# Fitting a minibinder to phenylacetic acid degradation protein b

The target is phenylacetic acid degradation b from Gemmatimonadetes, possibly a single domain of it: MSGNGQVYEVFARKKRADRFEHVGAVSAPNEQLARVYAWQTYDEAKWFEMTVAPRDAFAAVNRPQAPFTLGDPGGRAPADSR

The starting binder has 90 residues: SNEIERLINLIIATESDSDALDYLIEVRQIIMRAEAEAEEDGDEEAKAAIERYLSSSSFRYTLYRLAAASAKFSPDVRQAILGFVRKMLN

A model of the two together, with the target as the first chain:
Amino acid sequence: MSGNGQVYEVFARKKRADRFEHVGAVSAPNEQLARVYAWQTYDEAKWFEMTVAPRDAFAAVNRPQAPFTLGDPGGRAPADSR
Amino acid sequence: SNEIERLINLIIATESDSDALDYLIEVRQIIMRAEAEAEEDGDEEAKAAIERYLSSSSFRYTLYRLAAASAKFSPDVRQAILGFVRKMLN
């Protein structure tokens, strides 16, 4: 189970005019598999568009929260003055 | 035959894991785009035509051929292909 590589965040929208919403994440060894896994995992709704991005490609604008996970401490930096 | 069948035949023919995934992604994008456009336009004829194609014996036969060919790929790619086949046969 482990060793599937990197976490990809999944965003999708139901209509052309809708904003993207975060629908979840998948673990995959590369982008190609992430795209396939995302579609297969989050298939209960008909999505107009679905995209993935590696979680580690995002840069925090502020601490302590990442843009996708309000209150989830994925962005907690241990190197801050402690 | 159509673009979906052409792409699936390319998956069956290739030995490259990466190429197979690119073709599979493209197949899924074609299906998703057709479904999304039919839904957004309220085009009931298009919805019915898509369902008829995806249920057709020709497409199901192509899916069985794809499933058989998946054994040549690495486990992750094989699993991705079989996941697609299972979903489409359902």

The site centers on a helical stretch of the target that displays Q32, L33, R35, V36, Y37, W39 and Q40. Nearby are its loop residues K15, R16, P29, D43, K46 and W47, and strand residues F48 and M50. The binder meets this surface with helices 2 and 5.

Every structure and outcome here is a computer prediction, with no lab measurement behind it. Each design is compared with the parent, the best binder so far. Mutations are always in the binder, and target residues are identified as such.

## The rim of the site

What do A36→Q and D76→Y do together? The design ranks lower than the parent. Binder A36 in helix 2 rests against target F48, and D76 in helix 5 against target L33. Both replacements are larger and may crowd these spots, but the complex is too uncertain to show new contacts.

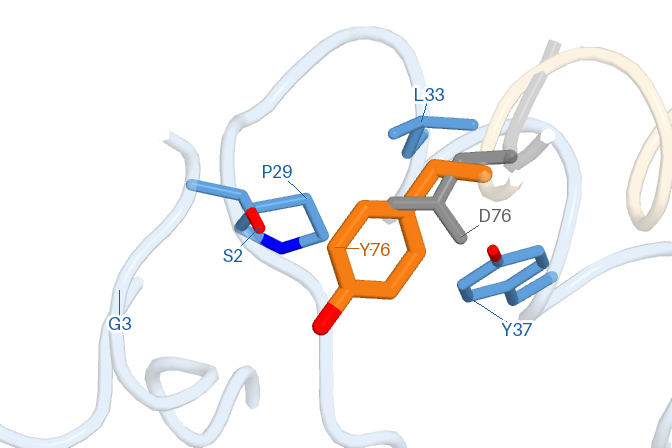
D76→Y near target P29, L33 and Y37, with the old side chain gray, the new one orange and target residues blue. These views use one predicted model apiece and draw its polar contacts as dashes; some don't hold up in repeat predictions, and the text doesn't count them.

How about E39→M with F84→Y? The ranking stays about the same. Binder position 39 goes from no steady contact to grazing target K46, while Y84 lies against target W39 as phenylalanine did, suggesting that either ring serves. Binder E35 gains a salt bridge to target K46.

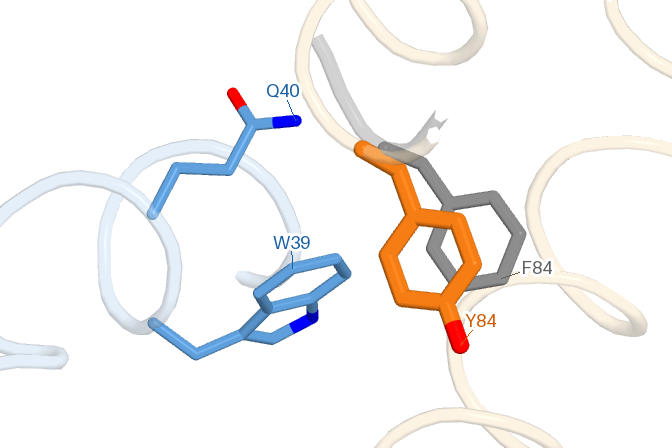
F84→Y beside target W39 and Q40.

Can the binder take S18→D and A36→M? The calculation disfavors the pair. Binder S18 hydrogen-bonds to target Q32 through both side chain and backbone, and aspartate lacks its hydroxyl. Methionine again adds bulk opposite target F48. With no reliable arrangement predicted, either could be responsible.

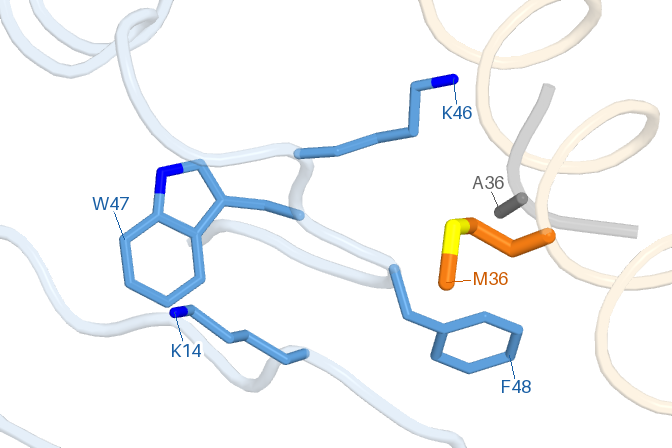
A36→M near target K46, W47 and F48.

What follows from E39→Y and A80→R? This design ranks lower. Binder E39 has no steady partner, but A80 in helix 5 nestles against target V36 and makes a backbone hydrogen bond to target Q40. A long, charged arginine may not fit there, though the binder's placement becomes too doubtful to tell.

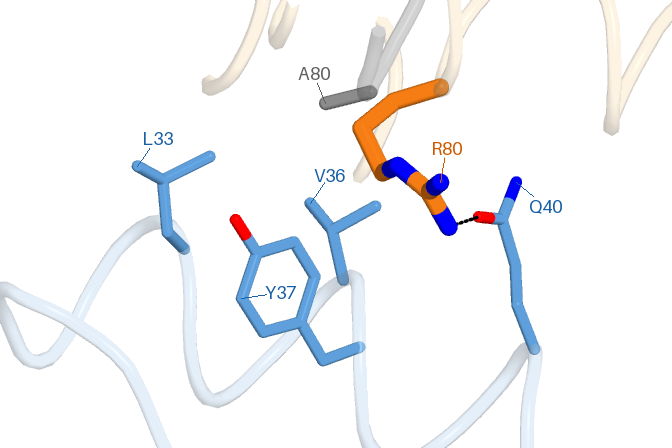
A80→R among target L33, V36, Y37 and Q40.

Does pairing E39→D with D76→Y change things? The combination is expected to reduce affinity, and its geometry is unresolved. Shortening the unengaged binder E39 seems mild, so suspicion falls on the tyrosine facing target L33. It now appears in two disfavored designs, though never alone.

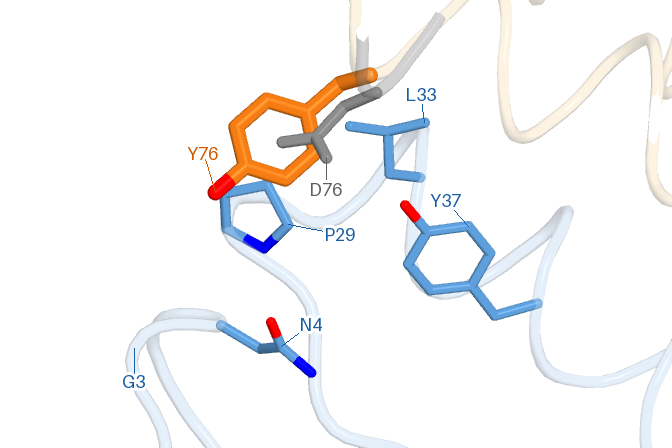
D76→Y near target G3, N4, P29, L33 and Y37.

## Along the target helix

What happens with R28→H and G83→Y? The design ranks about level with the parent, although the binder shifts. Binder R28 touches target V36 and W39 and hydrogen-bonds to the backbone of target R35; histidine keeps only W39. Binder G83 only skims target Q40, whereas tyrosine leans on it and hydrogen-bonds to target D43.

Elsewhere, binder D22 gains a salt bridge to target R35, and binder L24 and M32 reach target W39 and W47, respectively. Binder E40 loses target R16, and binder K87 leaves target W39. Gains and losses may cancel.

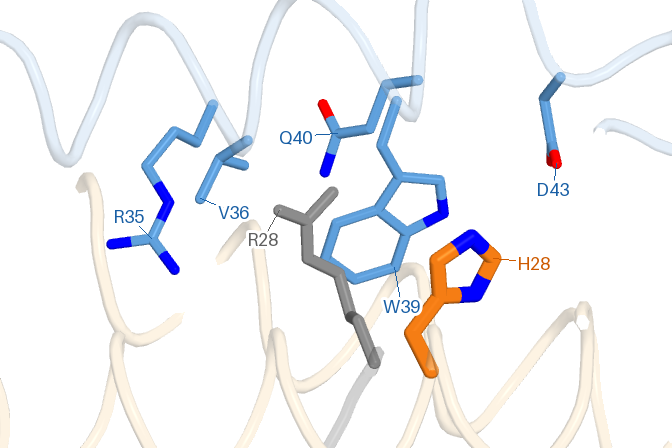
R28→H with target R35, V36 and W39.

And Q29→A with I50→V? The calculation favors this design, which becomes the parent. Binder position 29 gives up a faint touch on target R35, and position 50 in helix 3 has no steady target contact before or after. Binder E35 gains its salt bridge to target K46, while A80 loses contact with target V36. That bridge appeared earlier without a benefit, so the contacts do not readily explain the gain.

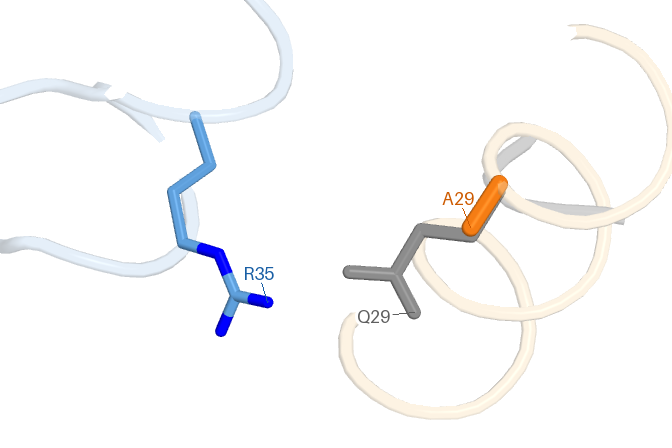
Q29→A beside target R35.

How does the new parent respond to E35→S and A80→V? It drops far down the ranking, and no dependable complex emerges. Serine cannot reproduce binder E35's salt bridge to target K46. Branched valine may also crowd the spot where the binder's backbone hydrogen-bonds to target Q40.

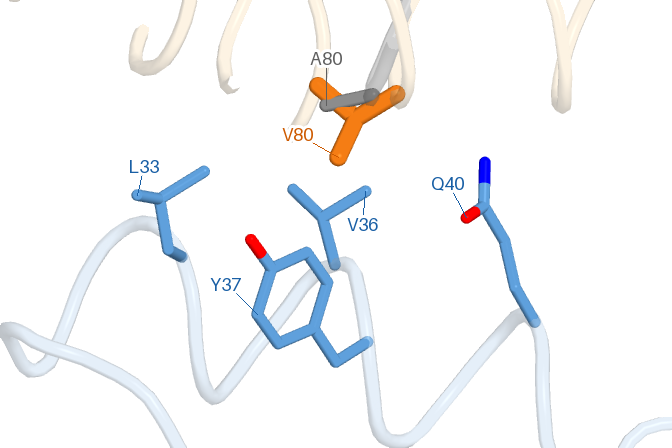
A80→V among target L33, V36, Y37 and Q40.

What about two shorter side chains, L24→V and K87→N? Together they are expected to reduce affinity. Binder L24 sits against target V36, but valine only brushes target V36 and W39. Binder K87 lies along target W39, Q40 and D43, with a hydrogen bond to the Q40 backbone and a salt bridge to D43. Neutral asparagine just grazes the latter two. Although binder A80 regains target V36, the lost reach and charge probably matter more.

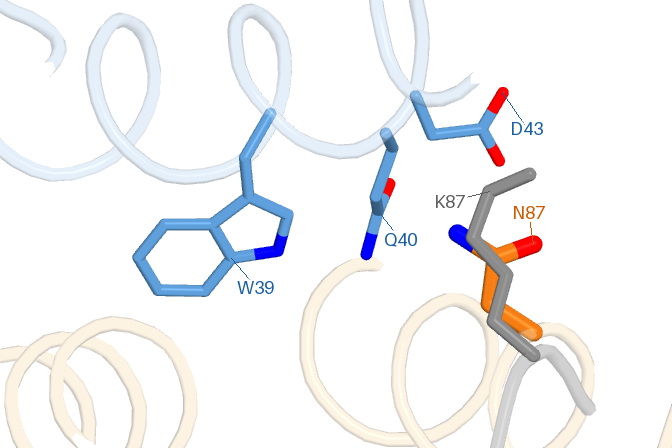
K87→N near target W39, Q40 and D43.

## Around target K46 and its neighbors

Where do E35→Y and D76→G leave the design? It ranks far lower, with the binder's position uncertain. Tyrosine removes the charge that pairs with target K46. Glycine removes the side chain touching target L33 and tends to loosen helices, so both mutations are plausible causes.

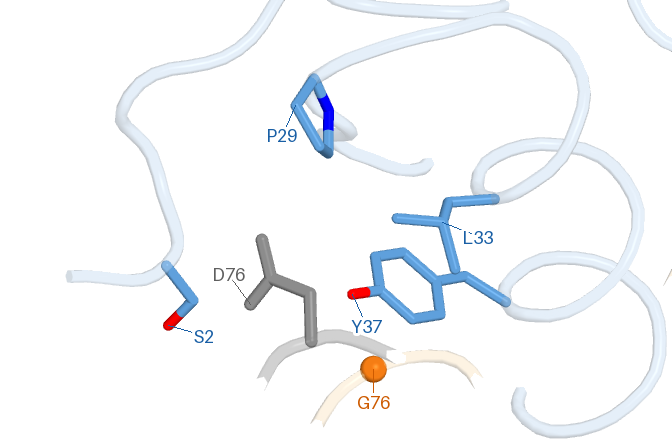
D76→G near target P29, L33 and Y37.

Do M32→F and E35→D suit this surface? The calculation disfavors them. Binder M32 lightly touches target W39, W47 and M50, while phenylalanine settles against W39 alone. Binder D35 keeps the salt bridge to target K46. A rigid ring or a shorter acid may fit less well, but the contacts do not settle it.

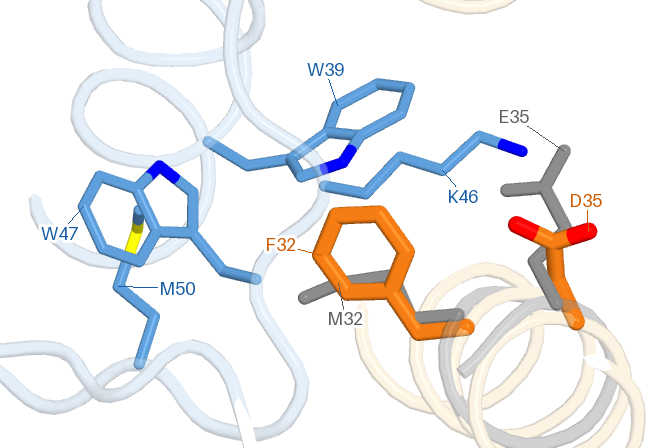
M32→F and E35→D with target W39, K46, W47 and M50.

What is the effect of D22→Y and E35→W? Predicted affinity falls sharply, and the complex cannot be placed with confidence. Binder D22 hydrogen-bonds to target Q32, and E35 pairs with target K46. Replacing both acids with bulky aromatics probably sacrifices these polar links.

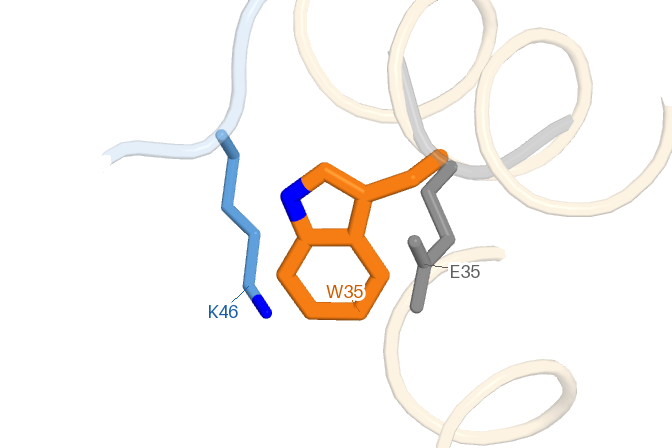
E35→W beside target K46.

## The surface around target V36 and W39

How do I25→D and A80→F fare? They are strongly disfavored by the calculation. Binder I25 covers target Q32, R35 and V36, where aspartate could bury a charge. Phenylalanine is yet another enlargement of binder A80, next to target Q40. No trustworthy structure is available to check either explanation.

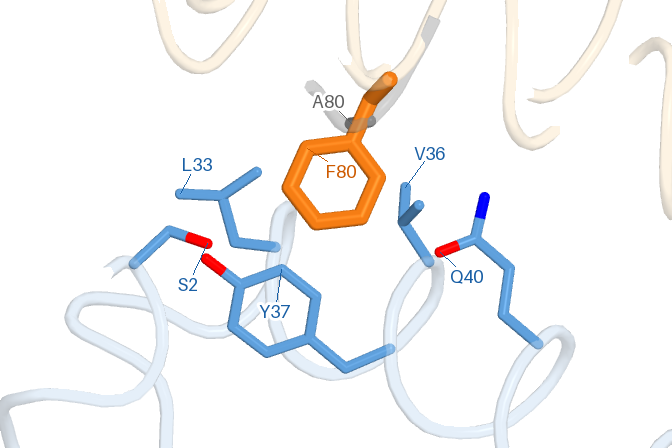
A80→F among target L33, V36, Y37 and Q40.

What comes of R28→I and D76→E? The design ranks far higher and becomes the parent. In the outgoing parent, binder R28 rests only on target W39, whereas isoleucine covers both V36 and W39. A compact hydrophobic side chain plausibly suits these nonpolar neighbors better than a charged one. Binder E76 keeps aspartate's contact with target L33, and this design alone cannot divide the credit.

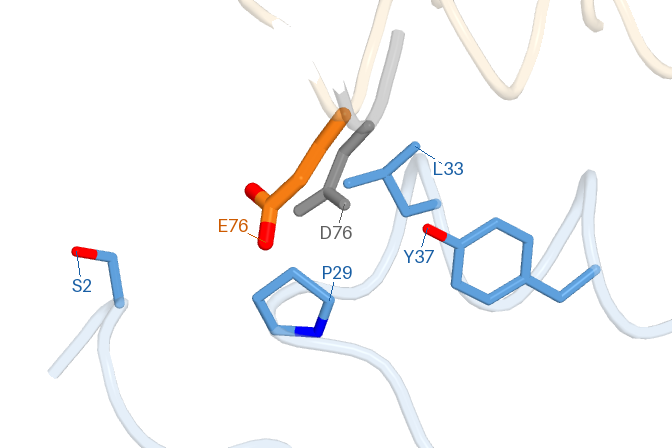
D76→E near target P29, L33 and Y37.

What if I28→G is combined with M88→W? The result ranks far below the parent. Binder G28 loses target V36 and scarcely reaches target W39. Binder M88 also lies against target W39, but the tryptophan replacing it finds no steady partner. Both losses likely leave the target's ring less well covered.

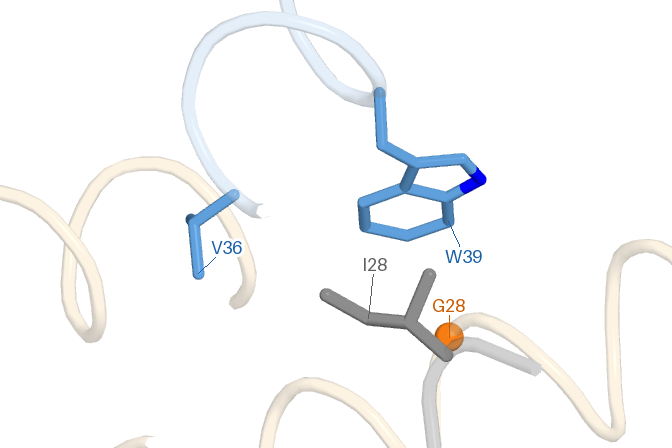
I28→G beside target V36 and W39.

Are I25→Y and I28→V tolerated? They are expected to reduce affinity greatly. Binder I25 touches target Q32 and R35, and tyrosine keeps only R35. Binder V28, one carbon smaller than isoleucine, holds target W39 but loses V36. Binder A80 picks up target V36, apparently too little to compensate.

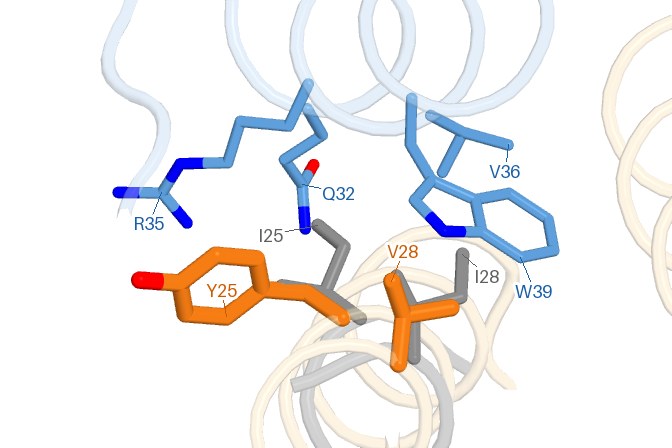
I25→Y and I28→V with target Q32, R35, V36 and W39.

## The flanks of the interface

What do M32→L and E37→K bring? The calculation heavily disfavors the pair. Binder M32 spans target W39 and W47, while leucine reaches only W39. Binder E37 forms a salt bridge with target R16; lysine reverses the charge and has no steady contact. Both losses may contribute, despite a new contact between binder K87 and target Q40.

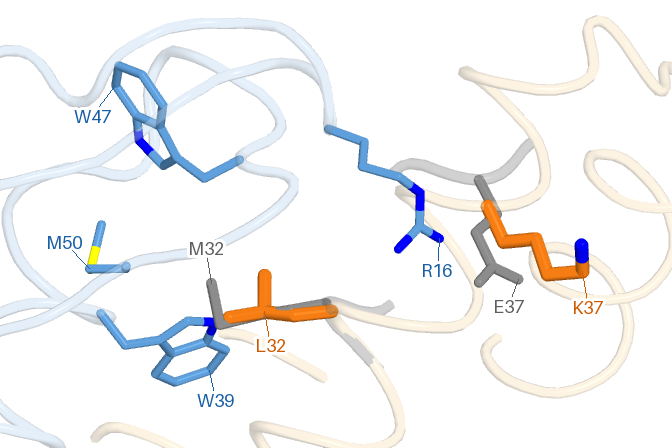
M32→L and E37→K with target R16, W39, W47 and M50.

Do A69→G and E76→D matter? The ranking hardly moves, and the parent stays. Binder position 69 in helix 4 has no steady target contact either way, and both acids at 76 touch target L33. Unless glycine masks an effect, this points to R28→I as the main source of the earlier large gain.

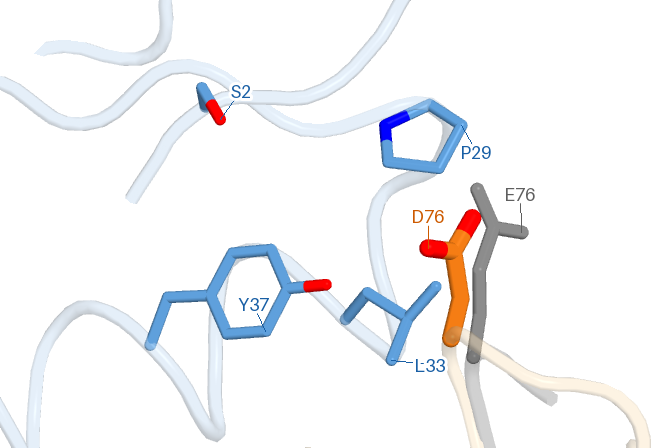
E76→D near target P29, L33 and Y37.

## What this target wants

The best design carries R28→I, Q29→A, I50→V and D76→E. It ranks far above the start, and its interface is predicted with confidence.

Its sequence is: SNEIERLINLIIATESDSDALDYLIEVIAIIMRAEAEAEEDGDEEAKAAVERYLSSSSFRYTLYRLAAASAKFSPEVRQAILGFVRKMLN

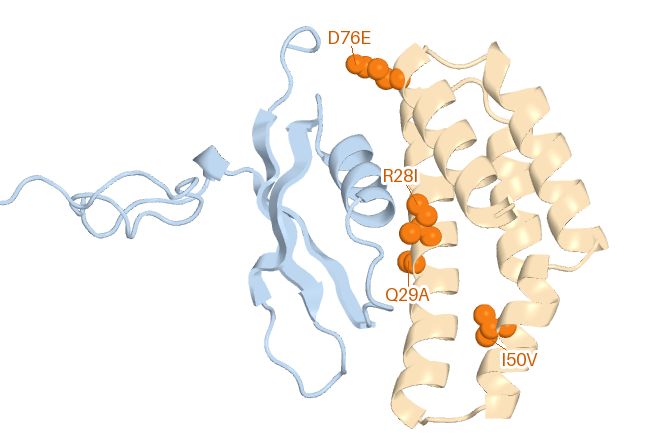
The whole final complex, with the target pale blue, the binder pale orange and side chains that differ from the start as orange spheres.

The predictions favor a hydrophobic center over target V36 and W39, built from binder L24, I28, M32, F84 and M88. Isoleucine at 28 spans both target residues, and flexible methionine at 32 also reaches target W47. Tyrosine appears acceptable at 84. Alongside, binder L21 and I25 cover target Q32 and its neighbors.

Around this center, they favor polar partners: binder S18 and D22 for target Q32, E35 near target K46, E37 and E40 for target R16, and K87 for target D43. Either acid appears to serve at binder position 76, and alanine remains the preferred choice at 36 and 80.

The calculation disfavors designs that enlarge those alanines, shorten the central hydrophobic side chains, put tyrosine or glycine at 76, or remove the paired charges. Because the mutations all come in pairs, these are patterns across designs, and any single residue's contribution remains an inference.